Our target is a polymorphic toxin type 50 domain-containing protein from Ruminococcus.

The target sequence, which may be one domain of that protein: MPEKISGKSLISGADSGIIRDERIVNAVSAGEISLKLNPEKQNAHILSAPGYDPAENKSYFTISLEEIQEIVNQYYGTGEVTIGRNGIKNAKEYITVPYDLGVCVTKSGEILGKTNRFRVHYSKSRTHAVPAKKEEQE

The starting nanobody, numbered sequentially along the chain like the target: QVQLVETGGGLVQAGGSLRLSCATSGFTVSSYIMGWYRQAPGKERELVASIRPSGITDYADSVKGRFTISRDNAKNTISLEMNSLKPDDTAVYYCNIVILTPRRKPNWGQGTQVTVSS

Every structure and binding effect we discuss is a computer prediction rather than a measurement.

## Round 1: V98A

V98A, applied to this binder, yields a predicted tighter binder of the target. In CDR3, the valine makes a backbone hydrogen bond to target Y75 and rests against target P98, while alanine only grazes them. Other binder residues pick up contacts: I33 hydrogen-bonds to Y75 through the backbone, I99 leans on Y75, and V2 reaches target G17. The smaller side chain may let its neighbours settle closer. This variant becomes the parent sequence.

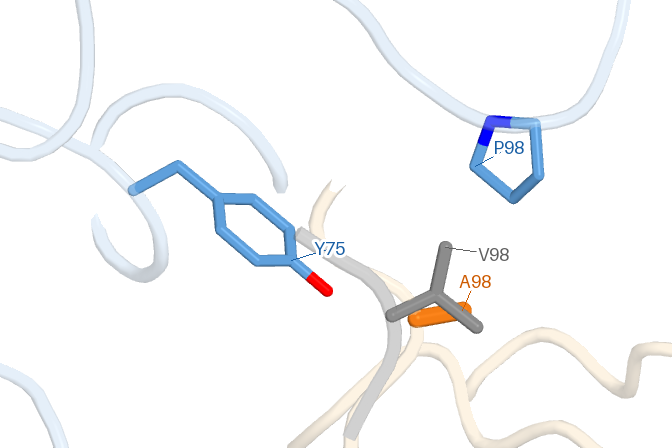
V98A beside target Y75 and P98, with the old side chain in gray, the new one in orange and target residues in blue. Dashes in these pictures mark polar contacts in a single prediction; the discussion ignores those that don't recur across predictions.

## Round 2: G26P/R52S/L100I

With G26P/R52S/L100I, the binder appears to bind the target less tightly. The CDR1 proline meets target D15, where glycine only skimmed A14 and S16. In CDR2, R52 had a salt bridge to target E67 and lay against Y99, but serine holds no lasting contact. In CDR3, L100 covered target T96, V97 and P98, and isoleucine keeps only P98. The pose shifts, and binder I33 stops packing against target Y75. We cannot divide the blame among the mutations, and none is kept.

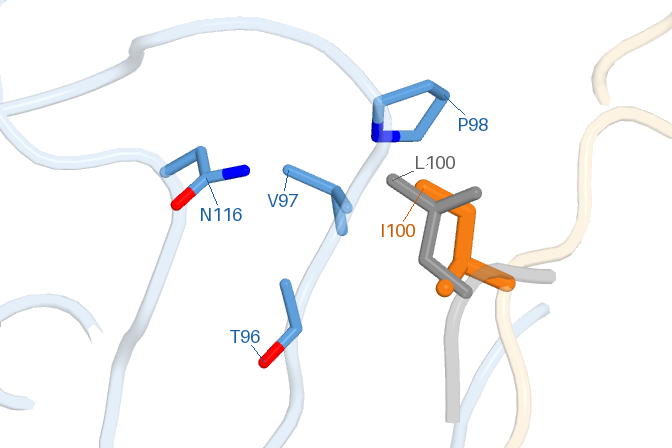
L100I with target T96, V97, P98 and N116.

## Round 3: R52K

The R52K variant's engagement with the target likely fades sharply. Lysine keeps the positive charge, yet the model can no longer place the binder reliably. Arginine reaches farther, and its flat guanidinium group suits both pairing with target E67 and lying against the ring of target Y99. Charge alone seems insufficient, so R52 stays.

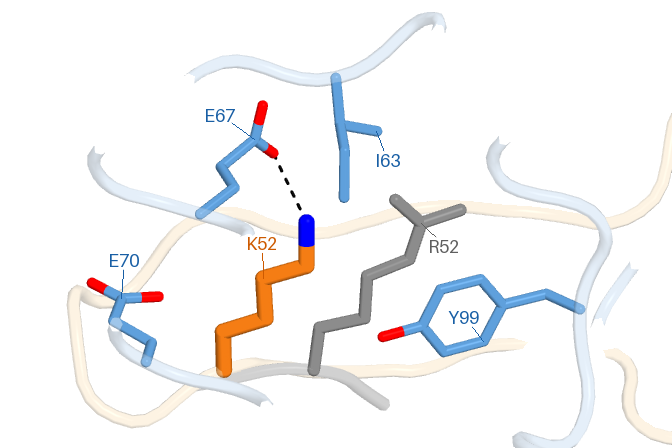
R52K near target I63, E67, E70 and Y99.

## Round 4: L100K

Versus the parent sequence, the L100K variant is probably the weaker binder. Lysine touches target T96 and forms a backbone-to-backbone hydrogen bond with it, but gives up leucine's contacts with V97 and P98. The pose moves, bringing binder Y32 against target Y75. The gains apparently do not repay the lost nonpolar packing, and we keep leucine.

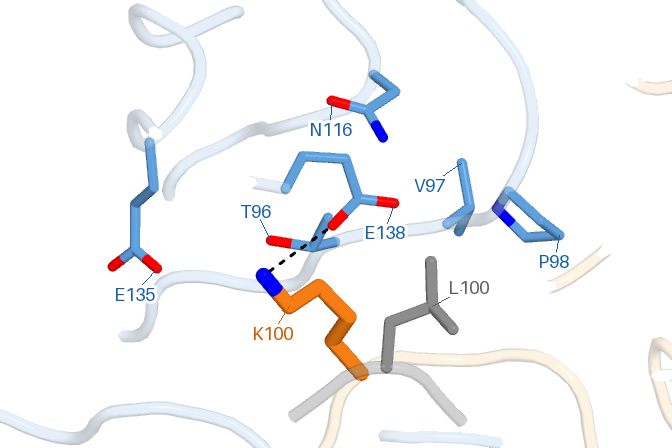
L100K with target T96, V97, P98, N116, E135 and E138.

## Round 5: R52Y

Once R52Y is made, the predicted interaction with the target is severely undermined. No dependable binding arrangement emerges. Tyrosine could in principle stack on target Y99, but it cannot replace arginine's salt bridge to E67 on the target's helix. A large, flat side chain does not seem to be enough either, and the mutation is dropped.

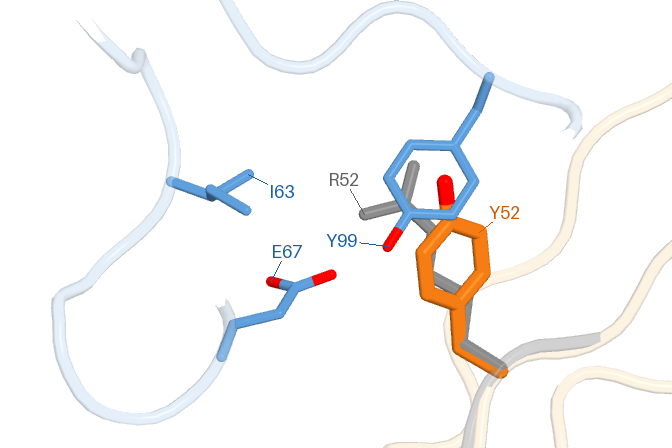
R52Y laid onto the earlier design's pose, beside target I63, E67 and Y99.

## Round 6: I33V

Predicted affinity for the I33V variant goes down. In CDR1, isoleucine spans target Y75, V97, P98 and Y99 and makes a backbone hydrogen bond to Y75. Valine, one carbon smaller, retains only P98.

The binder repositions. Its A98 gains a backbone hydrogen bond to target Y75, R103 pairs with target D21, and K105 meets target I19, while its V2 and R104 stop packing against target G17 and T78, respectively. Valine probably underfills this hydrophobic patch, so the parent sequence stands.

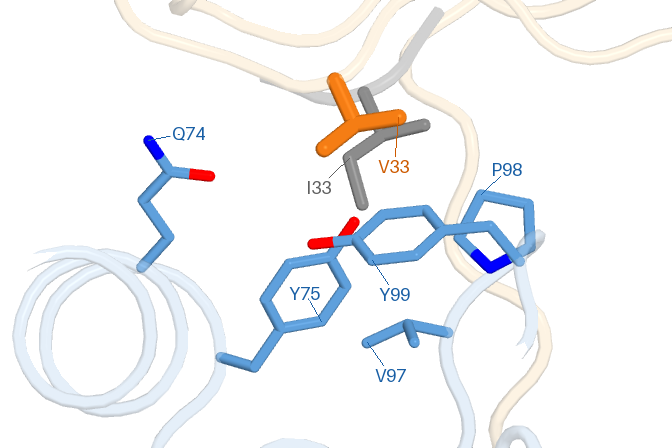
I33V among target Q74, Y75, V97, P98 and Y99.

## Round 7: R52G

R52G yields what is expected to be a far looser binder of the target. Glycine has no side chain to pair with target E67 or cover Y99, and the complex cannot be modelled with confidence. Every single substitution tried here points to a need for arginine, which we retain. The contacts do not explain why the combination containing R52S suffered less.

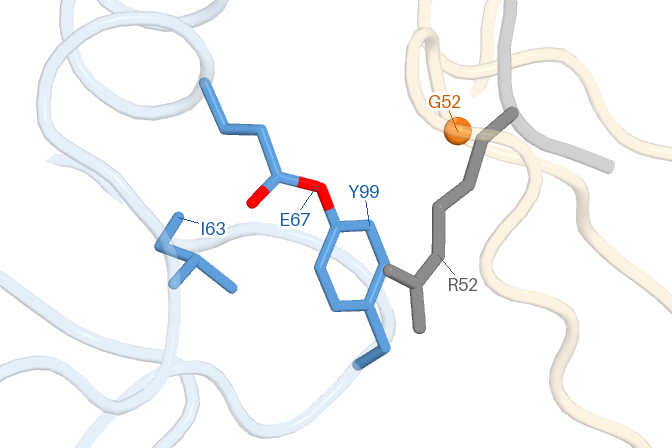
R52G with target I63, E67 and Y99.

## Round 8: D58Q

With D58Q, the binder appears to bind the target much less tightly. The CDR2 aspartate sits against target Y99, whereas the longer, neutral glutamine leaves the binder's placement uncertain. That modest contact does not account for so large a loss. We keep D58.

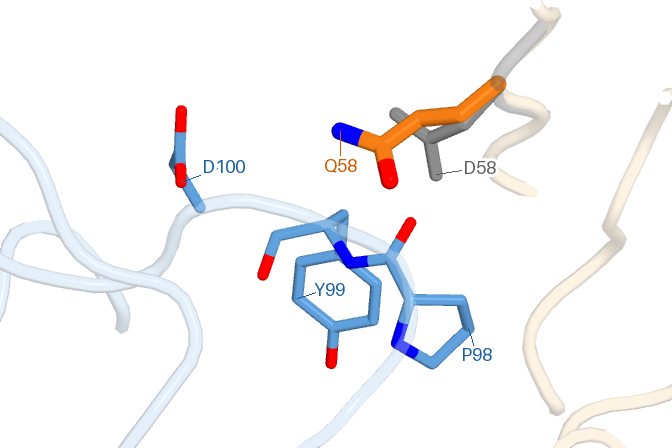
D58Q superimposed on the earlier design's pose, near target P98, Y99 and D100.

## Round 9: D58L

The D58L variant's engagement with the target likely falls away steeply. Leucine might seem a natural neighbour for the ring of target Y99, but it gives no trustworthy pose. Both leucine and glutamine remove a negative charge and add bulk. Perhaps the aspartate helps organise CDR2, though that is only an inference. The parent sequence is unchanged.

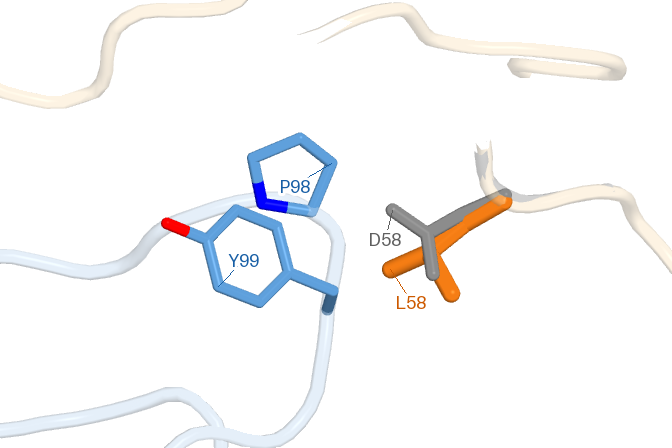
D58L placed on the earlier design's pose, next to target P98 and Y99.

## Round 10: I99G

Versus the parent sequence, the I99G variant is probably the stronger binder by a wide margin. This CDR3 isoleucine lay against target I18 and Y75, while glycine merely brushes Y75, I95 and T96.

The pose changes, and CDR1 takes hold of a loop near the target's N terminus. Binder G26 forms a backbone-to-backbone hydrogen bond with target G17, F27 settles on target I18, and Y32 hydrogen-bonds to target R20. In exchange, binder S31 loses its backbone hydrogen bond to target Q74, I97 leaves target I18, and L100 leaves target T96.

The isoleucine may have been obstructing a better fit, or glycine may let CDR3 bend more favorably. We carry I99G forward.

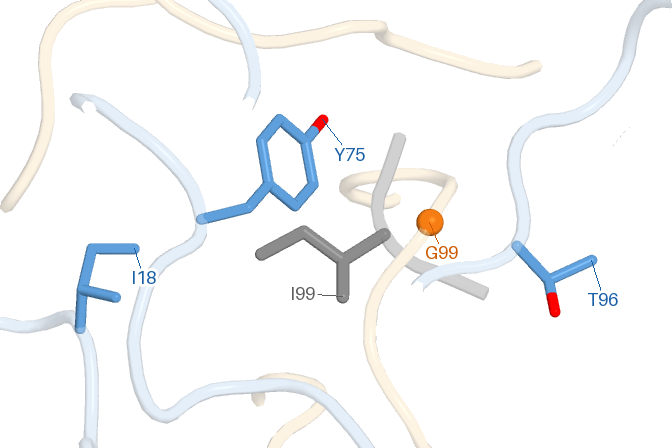
I99G with target I18, Y75 and T96.

## Round 11: G99F

Once G99F is made, the modelled interaction with the target is badly undermined. Glycine sat just within reach of target Y75, I95 and T96, and with a phenyl ring in its place no credible pose is found. Since glycine outperforms both isoleucine and phenylalanine, this position probably needs to stay small or flexible. G99 remains.

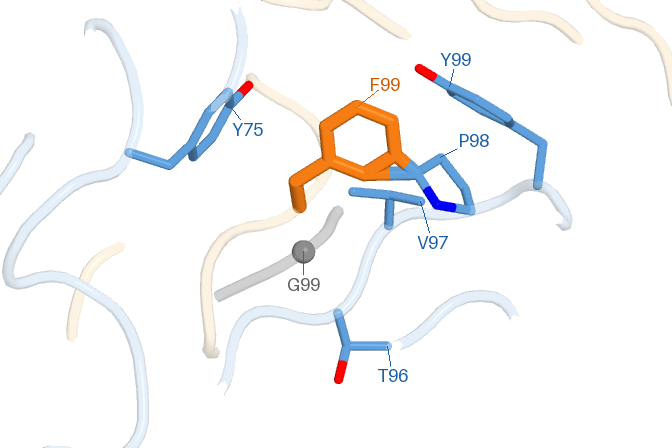
G99F beside target Y75, T96, V97, P98 and Y99.

## Round 12: R104Y

Predicted affinity for the R104Y variant goes up. The CDR3 arginine touches target I19, D21 and T78, forming a salt bridge with D21. Tyrosine surrenders that bridge but keeps the packing and extends it to target R20. Elsewhere, binder T28 gains a hydrogen bond to target D15. A broad ring may serve these loops better than a flexible, charged side chain. R104Y joins the parent sequence.

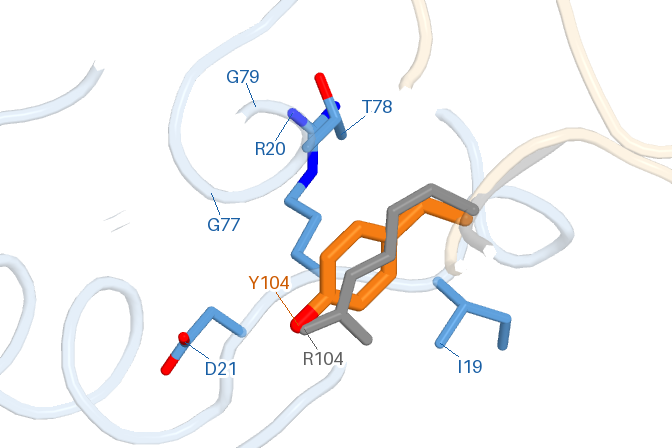
R104Y with target I19, R20, D21, G77, T78 and G79.

## Round 13: G26Q/F27W/L100M

G26Q/F27W/L100M, applied to this binder, yields a much looser binder of the target in the prediction. In the parent sequence, G26 bonds to the backbone of target G17, F27 rests on target D15 and I18, and L100 now lies against target Y75 and T78. The variant has no reliable pose. Enlarging adjacent CDR1 residues could crowd the target loop, but we cannot separate that from the effect of methionine. All three mutations are discarded.

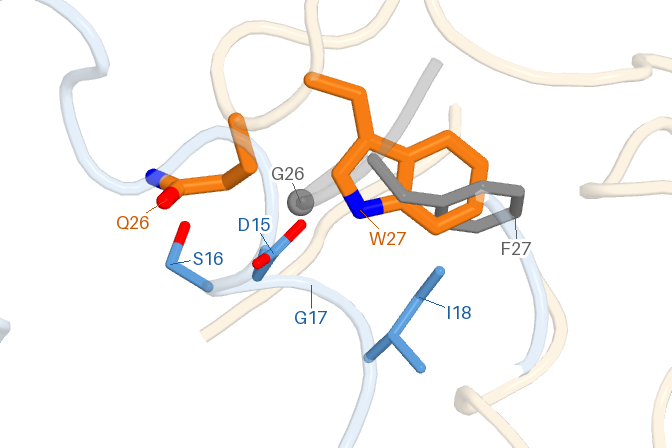
G26Q and F27W near target D15, S16, G17 and I18.

## Round 14: I33V

With I33V, now on the updated parent sequence, the binder appears to bind the target less tightly. This time the backbone hydrogen bond to target Y75 survives. Packing still shrinks from target Y75, V97, P98 and Y99 to P98 alone. That strengthens the inference that isoleucine's extra carbon matters, and I33 stays.

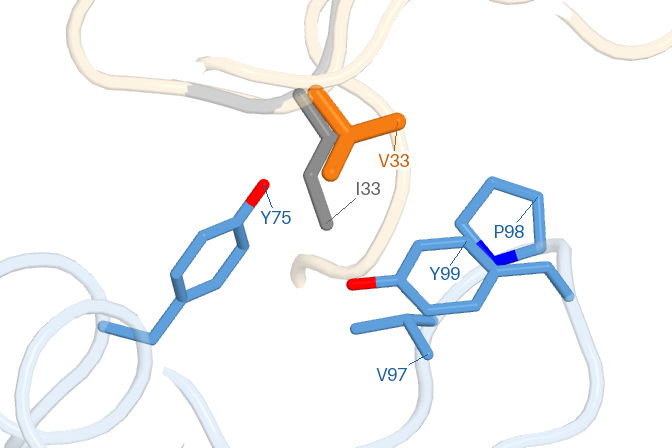
I33V with target Y75, V97, P98 and Y99.

## Round 15: Y32E

The Y32E variant's engagement with the target likely weakens drastically. This CDR1 tyrosine hydrogen-bonds to target D15 and R20 while packing against D15, I18, Q74 and Y75, linking the target's loop and helix. With glutamate, the model finds no convincing placement. Losing the ring and putting a negative charge near target D15 could both contribute. We keep the tyrosine.

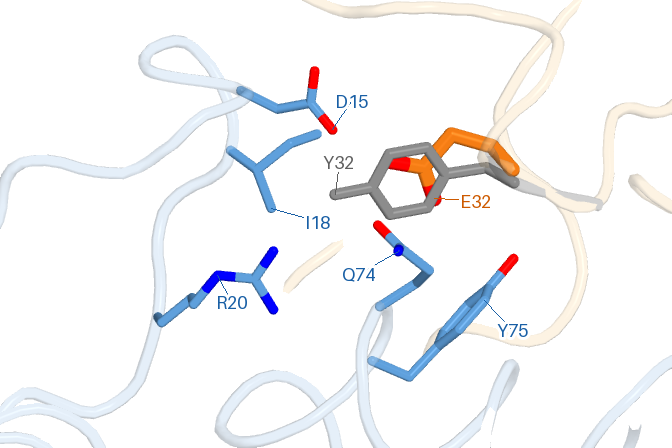
Y32E laid onto the earlier design's pose, among target D15, I18, R20, Q74 and Y75.

## Round 16: L100V

Versus the parent sequence, the L100V variant is probably about as good a binder. Valine touches target Y75 and T78 just as leucine does, so a smaller hydrophobic side chain seems adequate in this pose. With no clear gain, leucine stays.

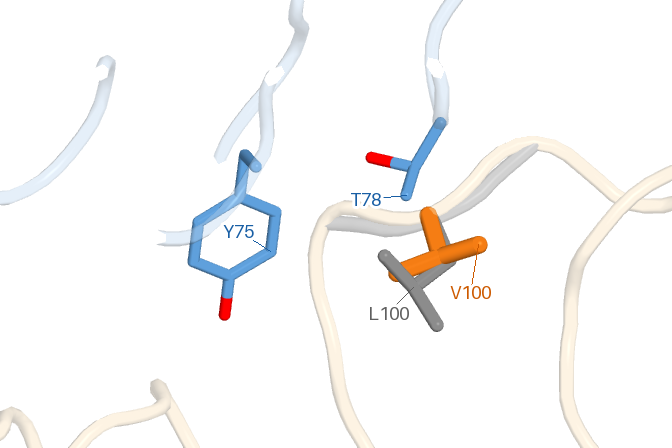
L100V beside target Y75 and T78.

## Round 17: T28R/P53I/P106L

Once T28R/P53I/P106L is made, the predicted interaction with the target is strengthened. In CDR1, arginine preserves threonine's backbone hydrogen bond to target D15, replaces its other hydrogen bond there with a salt bridge, and reaches target A14. In CDR2, proline hardly reached target E70, while isoleucine rests on E70 and Q74 along the helix. In CDR3, leucine lightly touches target G17 and I18, where proline had no stable contact.

The charge pairing and added packing are both plausible contributors, but no variant isolates them. All three mutations are kept.

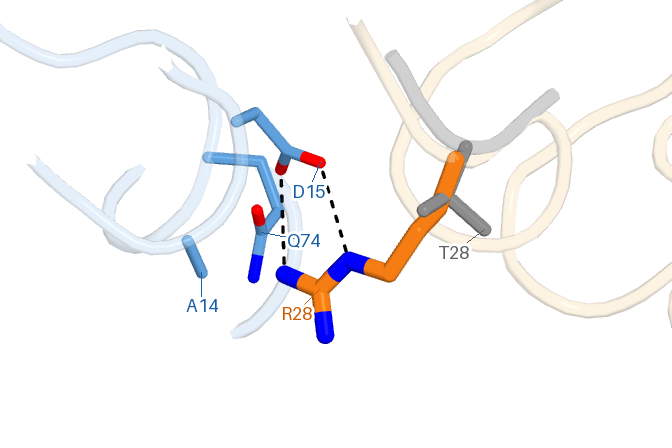
T28R with target A14, D15 and Q74.

## What the predictions favor

The best design overall carries T28R/P53I/V98A/I99G/R104Y/P106L. It is predicted to bind far better than the starting nanobody, with a confidently modelled interface.

Its sequence: QVQLVETGGGLVQAGGSLRLSCATSGFRVSSYIMGWYRQAPGKERELVASIRISGITDYADSVKGRFTISRDNAKNTISLEMNSLKPDDTAVYYCNIAGLTPRYKLNWGQGTQVTVSS

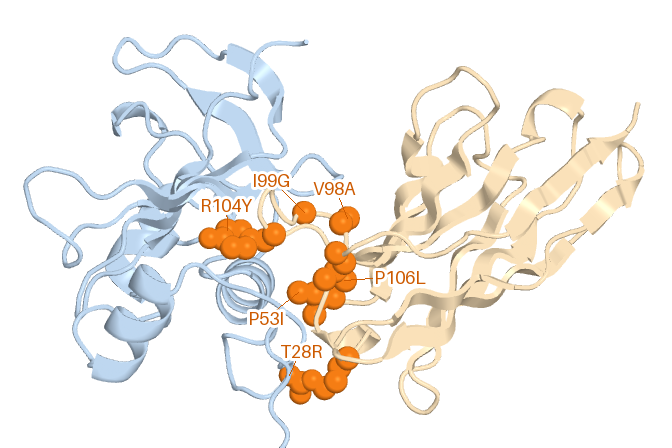
The whole final complex, with the target in pale blue, the binder in pale orange and side chains that differ from the start as orange spheres.

The predictions favor a binder that spans the target's A14–D21 loop, the helix bearing E67 and Y75, and the patch around P98 and Y99. At the centre, they favor tyrosine at binder position 32 for both packing and hydrogen bonding, and isoleucine at 33 to fill the hydrophobic patch. In CDR2, they favor arginine at 52, facing target E67 and Y99, and aspartate at 58, whose role is less clear.

In CDR3, the preference is for alanine at 98 and glycine at 99, leucine or valine at 100, and tyrosine at 104 against target I19–D21 and T78. Binder G26, F27 and T101 also hold the target's loops, though none was tested alone. Binder R28, I53 and L106 are supported only as a set.

The changes to avoid in the binder are added bulk at 98 or 99, a shorter side chain at 33, glutamate at 32, lysine at 100 (tested only in the earlier pose), and replacing R52 or D58.